# Fitting a helical minibinder to a DUF192 domain

The target was a DUF192 domain-containing protein from Paenibacillaceae, and the binder was a three-helix miniprotein of 70 residues.

Target sequence: MMLINRKTGKVLANDVRMARTFWSRFRGLMFTSEFRTGTALHIQPCQSIHTFFMRYSIDVLYLDSNLRVIAVEENVKPGKFGRIHSKASSVIELPIGKVYETKTEIGQEVQFHIHQI

Starting binder: QPVEERLRELLREAKRLAESASSRRRREGAEFLIRAIEEFLEEGMPESDEEEAERFAEDAALILETLRRQ

Modelled complex:
């Protein structure tokens, strides 16, 4: 499954992982040693993040129910609580730098594409 | 029920750690764990099957062990 910025046409991720159960949303990327290139984590439902027990920084997109970016946080360090974004329906966690590379900004929409595997 | 009792024991241990913590990092981590367990018991557990609850308990225990070693 791919994630694409509809405004810029740039690929955010080639391999989107889903976190939809309480356990998977809680665990997120904790205790992992690296965020693999080309991956993203889509956390749904989600209005805030934490980076406790993470070993690296990430980029974060907050999405409404229409997959529109309502907030962006770049270079979020380990050991932080994020603020609650009351209008967020879900969150995308990305490797550091992906927001910049793809020119992703508030107000833009993202799109999931089923990739042939 | 057995996993619920395990989680309540972990919660008590996390509360004790938060009270006795000598470092900000350990205290903040213990407080995070307390909130996670309380939220799971209140809202997550009704939506979870036994296997998912056990996985959460395993992660909670790992977090607690990690905090104690710091």

The site was rich in aromatic side chains. The target's Phe22, Trp23, Phe26 and Arg27 lay in helical structure, while loops supplied Thr21, Met30, Phe31, Gln47 to His50, Phe52, Phe53, Gly79, Phe81, Gly82 and Ile84.

All structures and binding outcomes described here were computed, and none was measured in an experiment. Each step made several substitutions in the binder and was compared with the baseline, the best design up to that point. The first baseline was the starting binder, which could not be placed reliably on the target.

## Step 1: E52D, D59E, L67V

The E52D, D59E, L67V mutant looked like a step backward in predicted binding. All three positions lay in helix 3, where one acid was shortened, another lengthened, and a leucine replaced by the smaller, β-branched valine. Aspartate and valine generally suit helices less well than the residues they replaced, but neither design had a dependable pose to explain the decline.

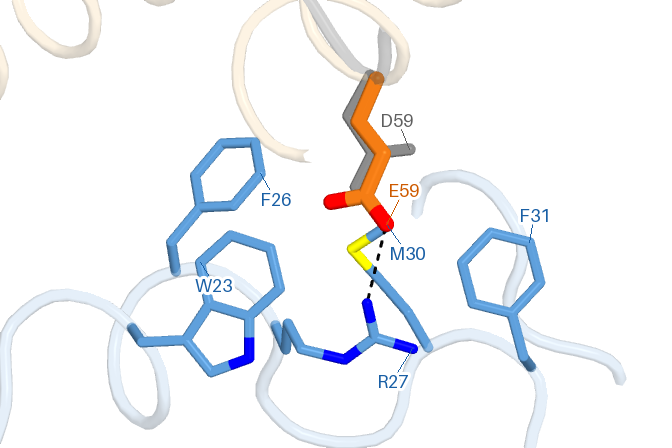
D59E near target Trp23, Phe26, Arg27, Met30 and Phe31, with the old binder laid onto the new pose; close-ups show old side chains in gray, new ones in orange and target residues in blue. These views use one predicted model apiece and draw its polar contacts as dashes; the text goes by what most predictions agree on, which may be fewer bonds.

## Step 2: A36L, F40W

A36L with F40W was predicted to be detrimental to binding. Both substitutions added nonpolar bulk to helix 2, one turn apart. Extra bulk helps only where there is room for it, and the binder's placement remained too uncertain to tell whether there was.

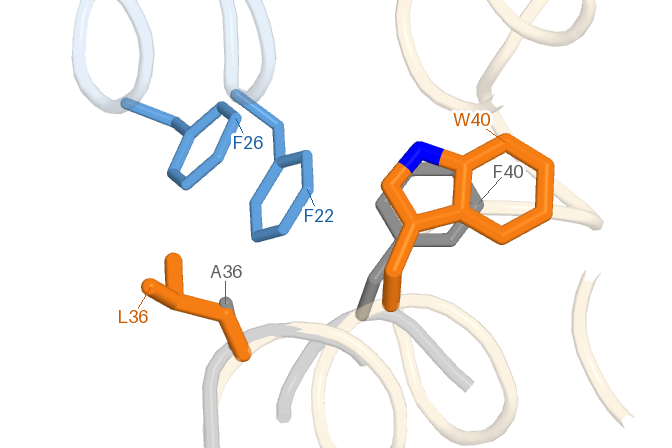
A36L and F40W beside target Phe22 and Phe26.

## Step 3: F32L, F40W

The F32L, F40W variant was a weaker predicted binder than the baseline. Helix 2 lost one aromatic ring and had another enlarged, and no trustworthy pose emerged. F40W had now featured in two declines, though never alone.

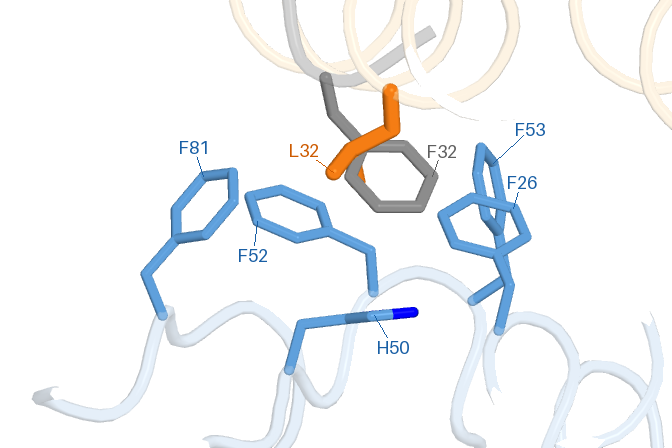
F32L with target Phe26, His50, Phe52, Phe53 and Phe81.

## Step 4: F32Y, D59K

Carrying F32Y and D59K, the binder was expected to bind much like the baseline, which was retained. The ring in helix 2 gained a hydroxyl, and a charge in helix 3 was reversed. With the pose unresolved, two negligible effects could not be told from two that cancelled.

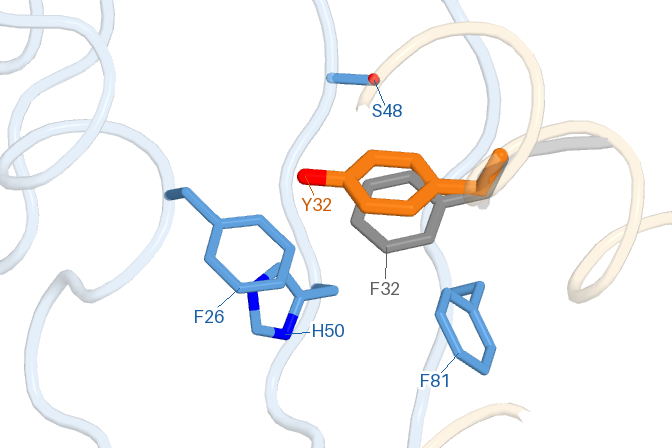
F32Y with target Phe26, Ser48, His50 and Phe81, the old binder laid onto the new pose.

## Step 5: E52F, L67N

The binder was altered by E52F and L67N, and its predicted grip loosened. In helix 3, an acid became aromatic and a leucine became a polar residue with little helical propensity. No reliable contacts were available to separate their effects.

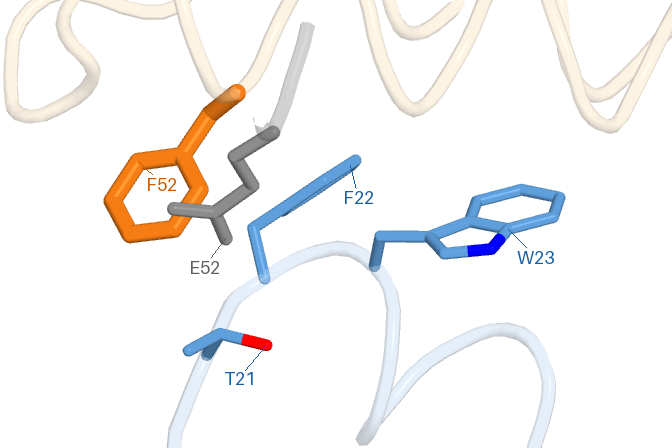
E52F near target Thr21, Phe22 and Trp23.

## Step 6: E39L, R55I, D59E

The E39L, R55I, D59E mutant looked like a setback in the calculations. Charged residues in helices 2 and 3 became aliphatic, and the acid at position 59 was lengthened again. The greater hydrophobicity did not settle the binder onto the target.

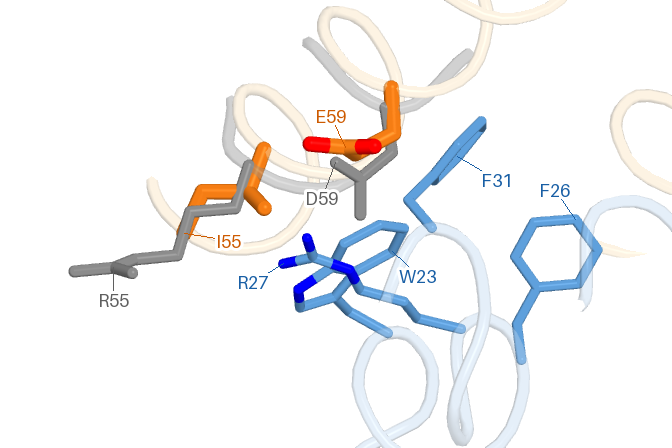
D59E and R55I with target Trp23, Phe26, Arg27 and Phe31.

## Step 7: A36Q, R55F, D59Q

Together, A36Q, R55F and D59Q were likely neutral for predicted binding. Helix 2 gained an amide, while helix 3 traded a pair of opposite charges for a ring and another amide. The orientation stayed uncertain, and the baseline stood.

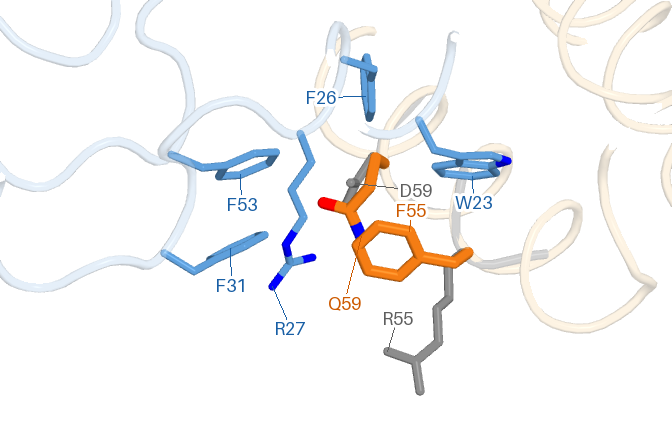
D59Q and R55F with target Trp23, Phe26, Arg27, Phe31 and Phe53, the old binder laid onto the new pose.

## Step 8: F32L, D59Q

The F32L, D59Q variant was a weaker binder in the model. It removed a ring from helix 2 and a charge from helix 3, again without a credible pose. Both designs containing F32L had fared worse, hinting that the ring mattered, although each carried another change.

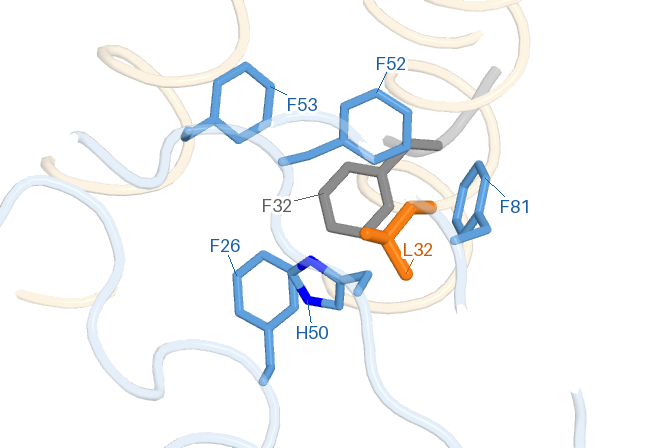
F32L among target Phe26, His50, Phe52, Phe53 and Phe81.

## Step 9: A36M, R55F, T66V

With A36M, R55F and T66V, the binder was predicted to bind about as well as the baseline. All three substitutions made helix 2 or 3 more hydrophobic, yet no definite binding mode appeared. They were not kept.

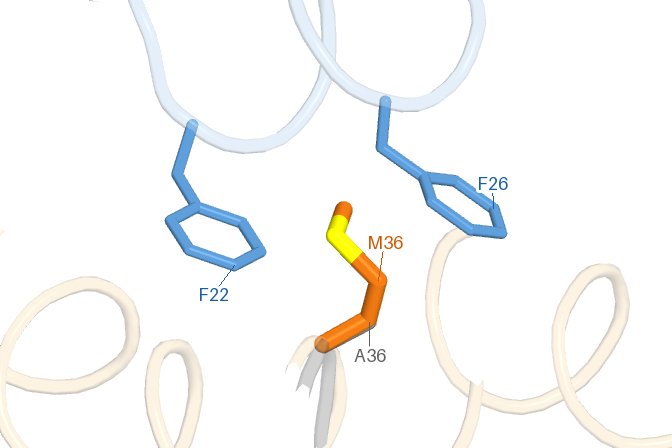
A36M beside target Phe22 and Phe26, the old binder laid onto the new pose.

## Step 10: G44D, L62Y, L67M

G44D, L62Y and L67M were introduced, and the computed grip slackened. The glycine ending helix 2 became an acid, and helix 3 received a bulky ring and a flexible methionine. Glycine often helps a chain turn out of a helix, so its loss may have strained the fold, but no reliable pose could locate the cause.

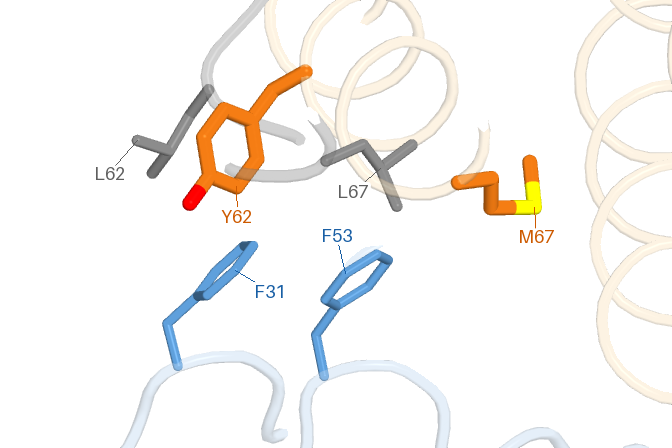
L62Y and L67M with target Phe31 and Phe53.

## Step 11: E28D, E39D

The E28D, E39D mutant looked like a wash in predicted binding. Two acids in helix 2 each lost a methylene group and kept their charge. The placement was still unsettled, and the starting binder remained the baseline.

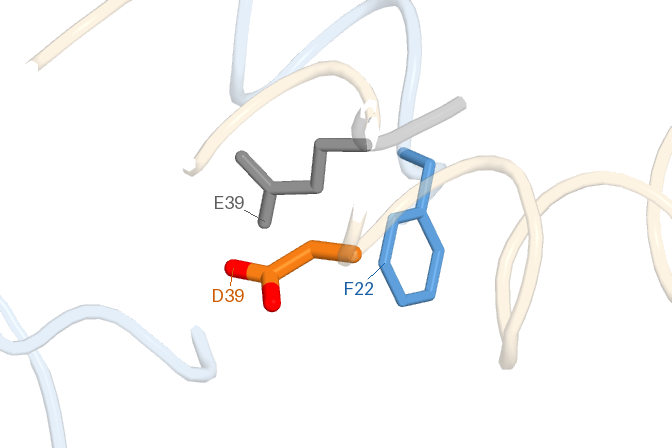
E39D near target Phe22.

## Step 12: F32Y, A36S

F32Y with A36S was predicted to be beneficial, and this design became the baseline. Each substitution added a hydroxyl to helix 2, and the binder now took up a well-defined pose. Its Tyr32 nestled against the target's Phe26, Ser48, Ile49, His50 and Phe81 and formed a hydrogen bond to the backbone of Ser48. One turn along, the binder's Ser36 rested against target Phe26.

Tyrosine plausibly suited this spot because its ring could meet aromatic neighbors while its hydroxyl found a polar partner, helping to fix one orientation. However, F32Y had brought no gain alongside D59K in step 4, and A36S was never tried alone, so the credit belonged to the pair.

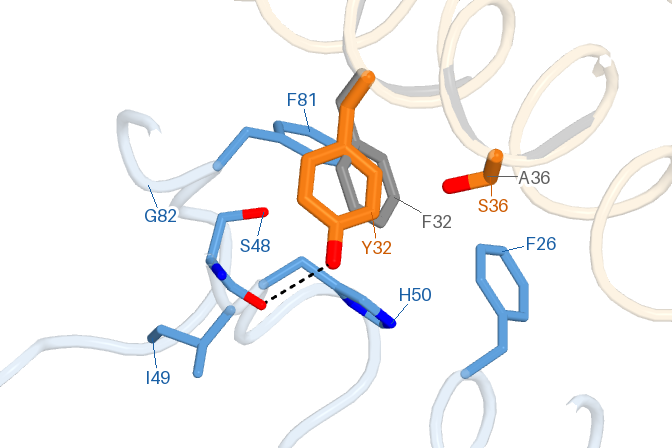
F32Y and A36S with target Phe26, Ser48, Ile49, His50, Phe81 and Gly82, the old binder laid onto the new pose.

## Step 13: L7A, R25Q, T66A

The L7A, R25Q, T66A variant was a stronger predicted binder and replaced the baseline. Position 7, in helix 1, made no lasting contact before or after. In helix 2, the binder's Gln25 preserved arginine's hydrogen bond to the backbone of target Gly79, an interaction that needs no charge. In helix 3, its Ala66 lay against target Phe52 and Phe53 as threonine had, and a small, nonpolar, helix-favoring residue may have fitted those rings better.

Elsewhere, the binder's Glu47 gained a salt bridge with the target's Arg25. The binder's Leu33 lost touch with target Phe26, and its Glu52 lost hydrogen bonds to target Thr21 and the Phe22 backbone. These mixed changes singled out no one substitution.

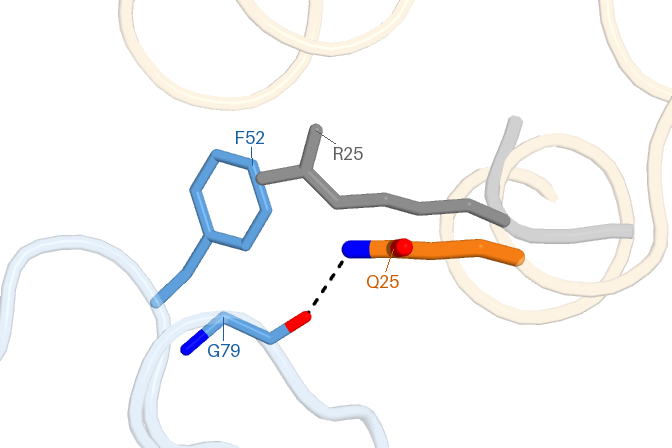
R25Q with target Phe52 and Gly79.

## Step 14: R24E, E39K

Carrying R24E and E39K, the binder was expected to bind better, and both substitutions passed into the baseline. These opposite charge reversals in helix 2 left the net charge unchanged. Position 24 had no persistent contact in either form, and the binder's Lys39 leaned on target Phe22 as glutamate had. Lysine's long aliphatic stem suits an aromatic neighbor, but the unchanged contacts did not explain the gain.

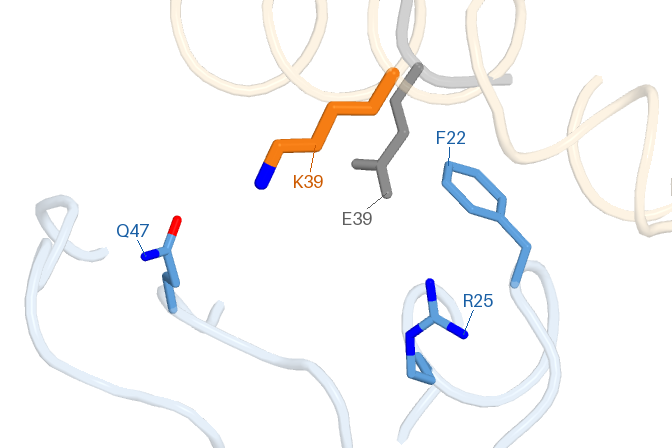
E39K with target Phe22, Arg25 and Gln47.

## Step 15: E52F, R55Q

E52F and R55Q were made in helix 3, and the predicted grip loosened sharply. The binder's Glu52 had rested on target Thr21, whereas the new phenylalanine turned to target Trp23. Glutamine at position 55 still touched Trp23, but lacked arginine's flat, charged head, which generally pairs well with an indole ring. The binder's Tyr32 also lost its hydrogen bond to target Ser48, suggesting that the disturbance had spread across the interface.

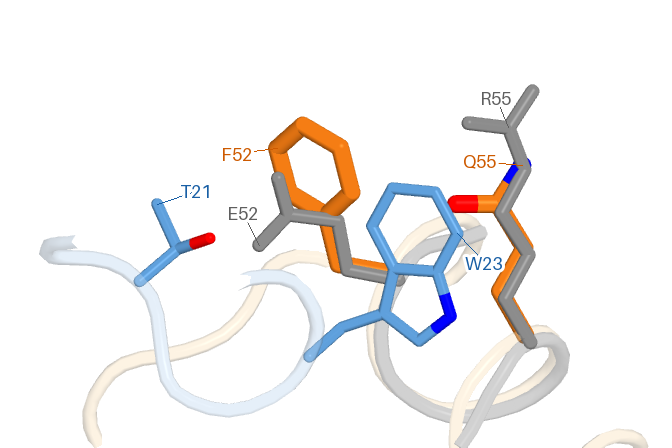
E52F and R55Q with target Thr21 and Trp23.

## Step 16: E28L, D59I

The E28L, D59I mutant looked like a step backward in the model. In helix 2, the binder's Glu28 had only grazed target Phe81, and leucine made fuller contact with Phe81 and Arg83. In helix 3, its Asp59 had formed a hydrogen bond to target Trp23 and a salt bridge with Arg27 while lying against Phe26 and Met30. Isoleucine touched Trp23, Phe26 and Phe31 but could make neither polar interaction.

The binder's Gln25 moved its backbone hydrogen bond from target Gly79 to Phe81 and met Lys80. Its Tyr32 exchanged the bond to target Ser48 for one to His50 and left Ile49. The new nonpolar contacts apparently failed to repay the lost polar ones.

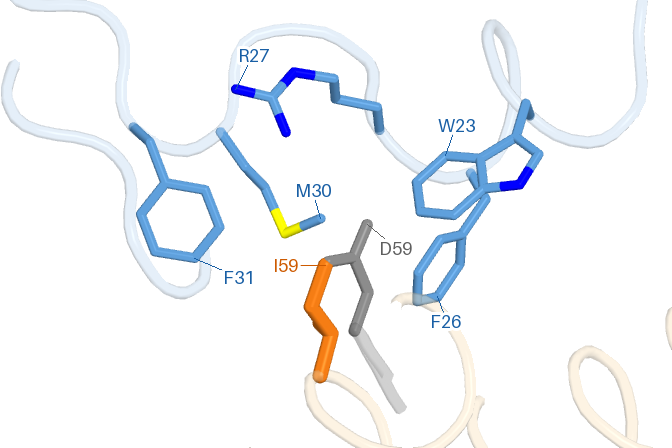
D59I with target Trp23, Phe26, Arg27, Met30 and Phe31.

## Step 17: S48M, R55A

S48M with R55A was predicted to be strongly detrimental. The binder's own Ser48, in the loop before helix 3, had merely brushed target Phe22, and methionine reached both Phe22 and Trp23. Alanine at position 55 still met Trp23, though with only a methyl group to offer.

Meanwhile, the binder's Glu52 lost contact with target Thr21, its Phe56 with target Trp23, and its Tyr32 no longer bonded to the target's Ser48 backbone. Either the added bulk or the missing arginine could have unseated helix 3.

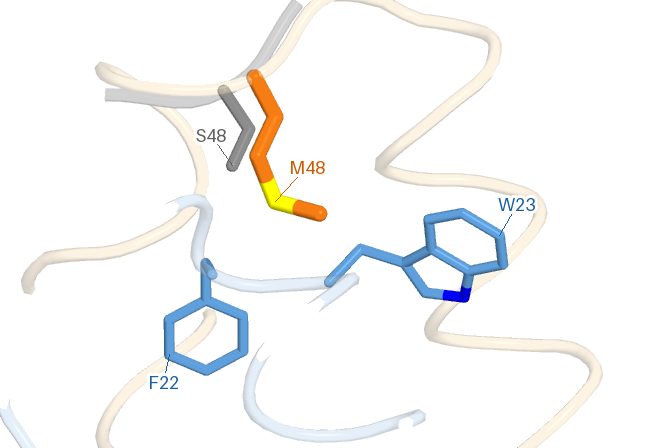
S48M beside target Phe22 and Trp23.

## Step 18: K39D, R55K, L62Y

The K39D, R55K, L62Y variant was a far weaker predicted binder than the baseline. Aspartate at position 39 stayed against target Phe22, and lysine at 55 against Trp23. In helix 3, tyrosine at 62 pressed against target Phe31 and Phe53, which leucine had only skimmed. Yet the binder's Asp59 left target Met30, and its Tyr32 again lost the hydrogen bond to target Ser48.

All three large declines involved replacing the binder's Arg55, even when lysine preserved the charge. This suggested a role for arginine's shape in this pose, although the change was never isolated and designs with R55F had been neutral before a pose existed.

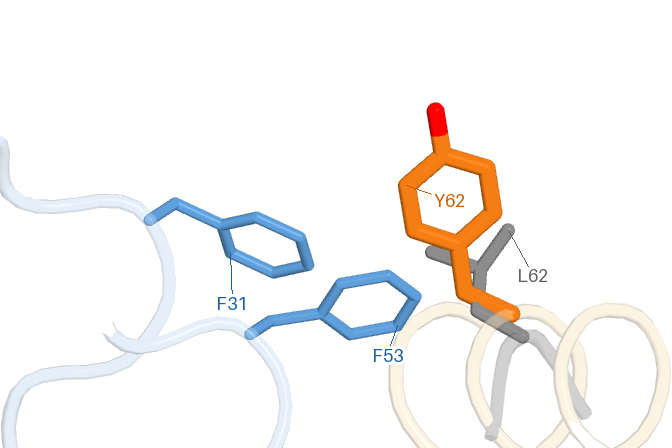
L62Y with target Phe31 and Phe53.

## The final design and what the target favored

The best design came from step 14 and carried L7A, R24E, R25Q, F32Y, A36S, E39K and T66A. It had a confidently modelled interface and was predicted to bind far better than the starting binder.

Final binder: QPVEERARELLREAKRLAESASSEQRREGAEYLIRSIEKFLEEGMPESDEEEAERFAEDAALILEALRRQ

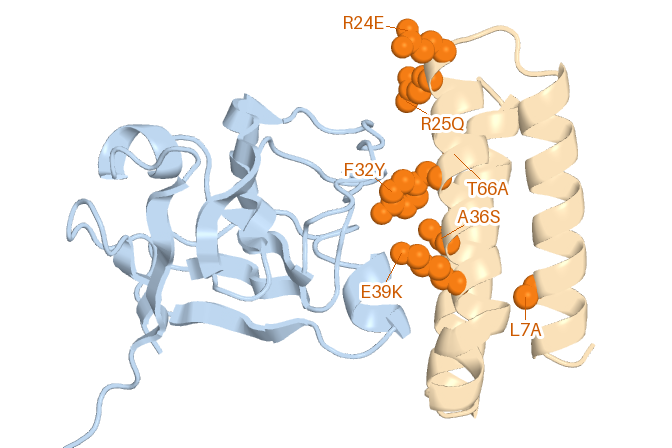
The whole final complex, with the target in pale blue, the binder in pale orange and the side chains that differ from the start as orange spheres.

The predictions favored two helices covering the target's aromatic surface, held in register by well-placed polar groups. On helix 2, they favored tyrosine at position 32, reaching the target's Ser48 backbone, paired with a small serine at 36 against target Phe26. The binder's Lys39 and Phe40 covered target Phe22, its Arg35 met target Ile84, and a neutral glutamine at 25 sufficed to bond with target Gly79.

On helix 3, the predictions favored glutamate at 52 beside target Thr21, arginine at 55 against Trp23, and aspartate at 59 to engage both Trp23 and Arg27. Nonpolar side chains completed the fit: the binder's Phe56 met target Phe22, Trp23 and Phe26; its Ile63 spanned target Phe26, Met30, Phe52, Phe53 and Phe81; and its Ala66 and Leu67 flanked target Phe52.

The changes to avoid, always judged in combination, were replacing the binder's Arg55 or Asp59 in this pose and adding hydrophobic bulk at positions 28, 48, 52 or 62. Every such design tried on the settled interface gained nonpolar contacts, lost the hydrogen bond from binder Tyr32 to target Ser48, and was predicted to bind worse.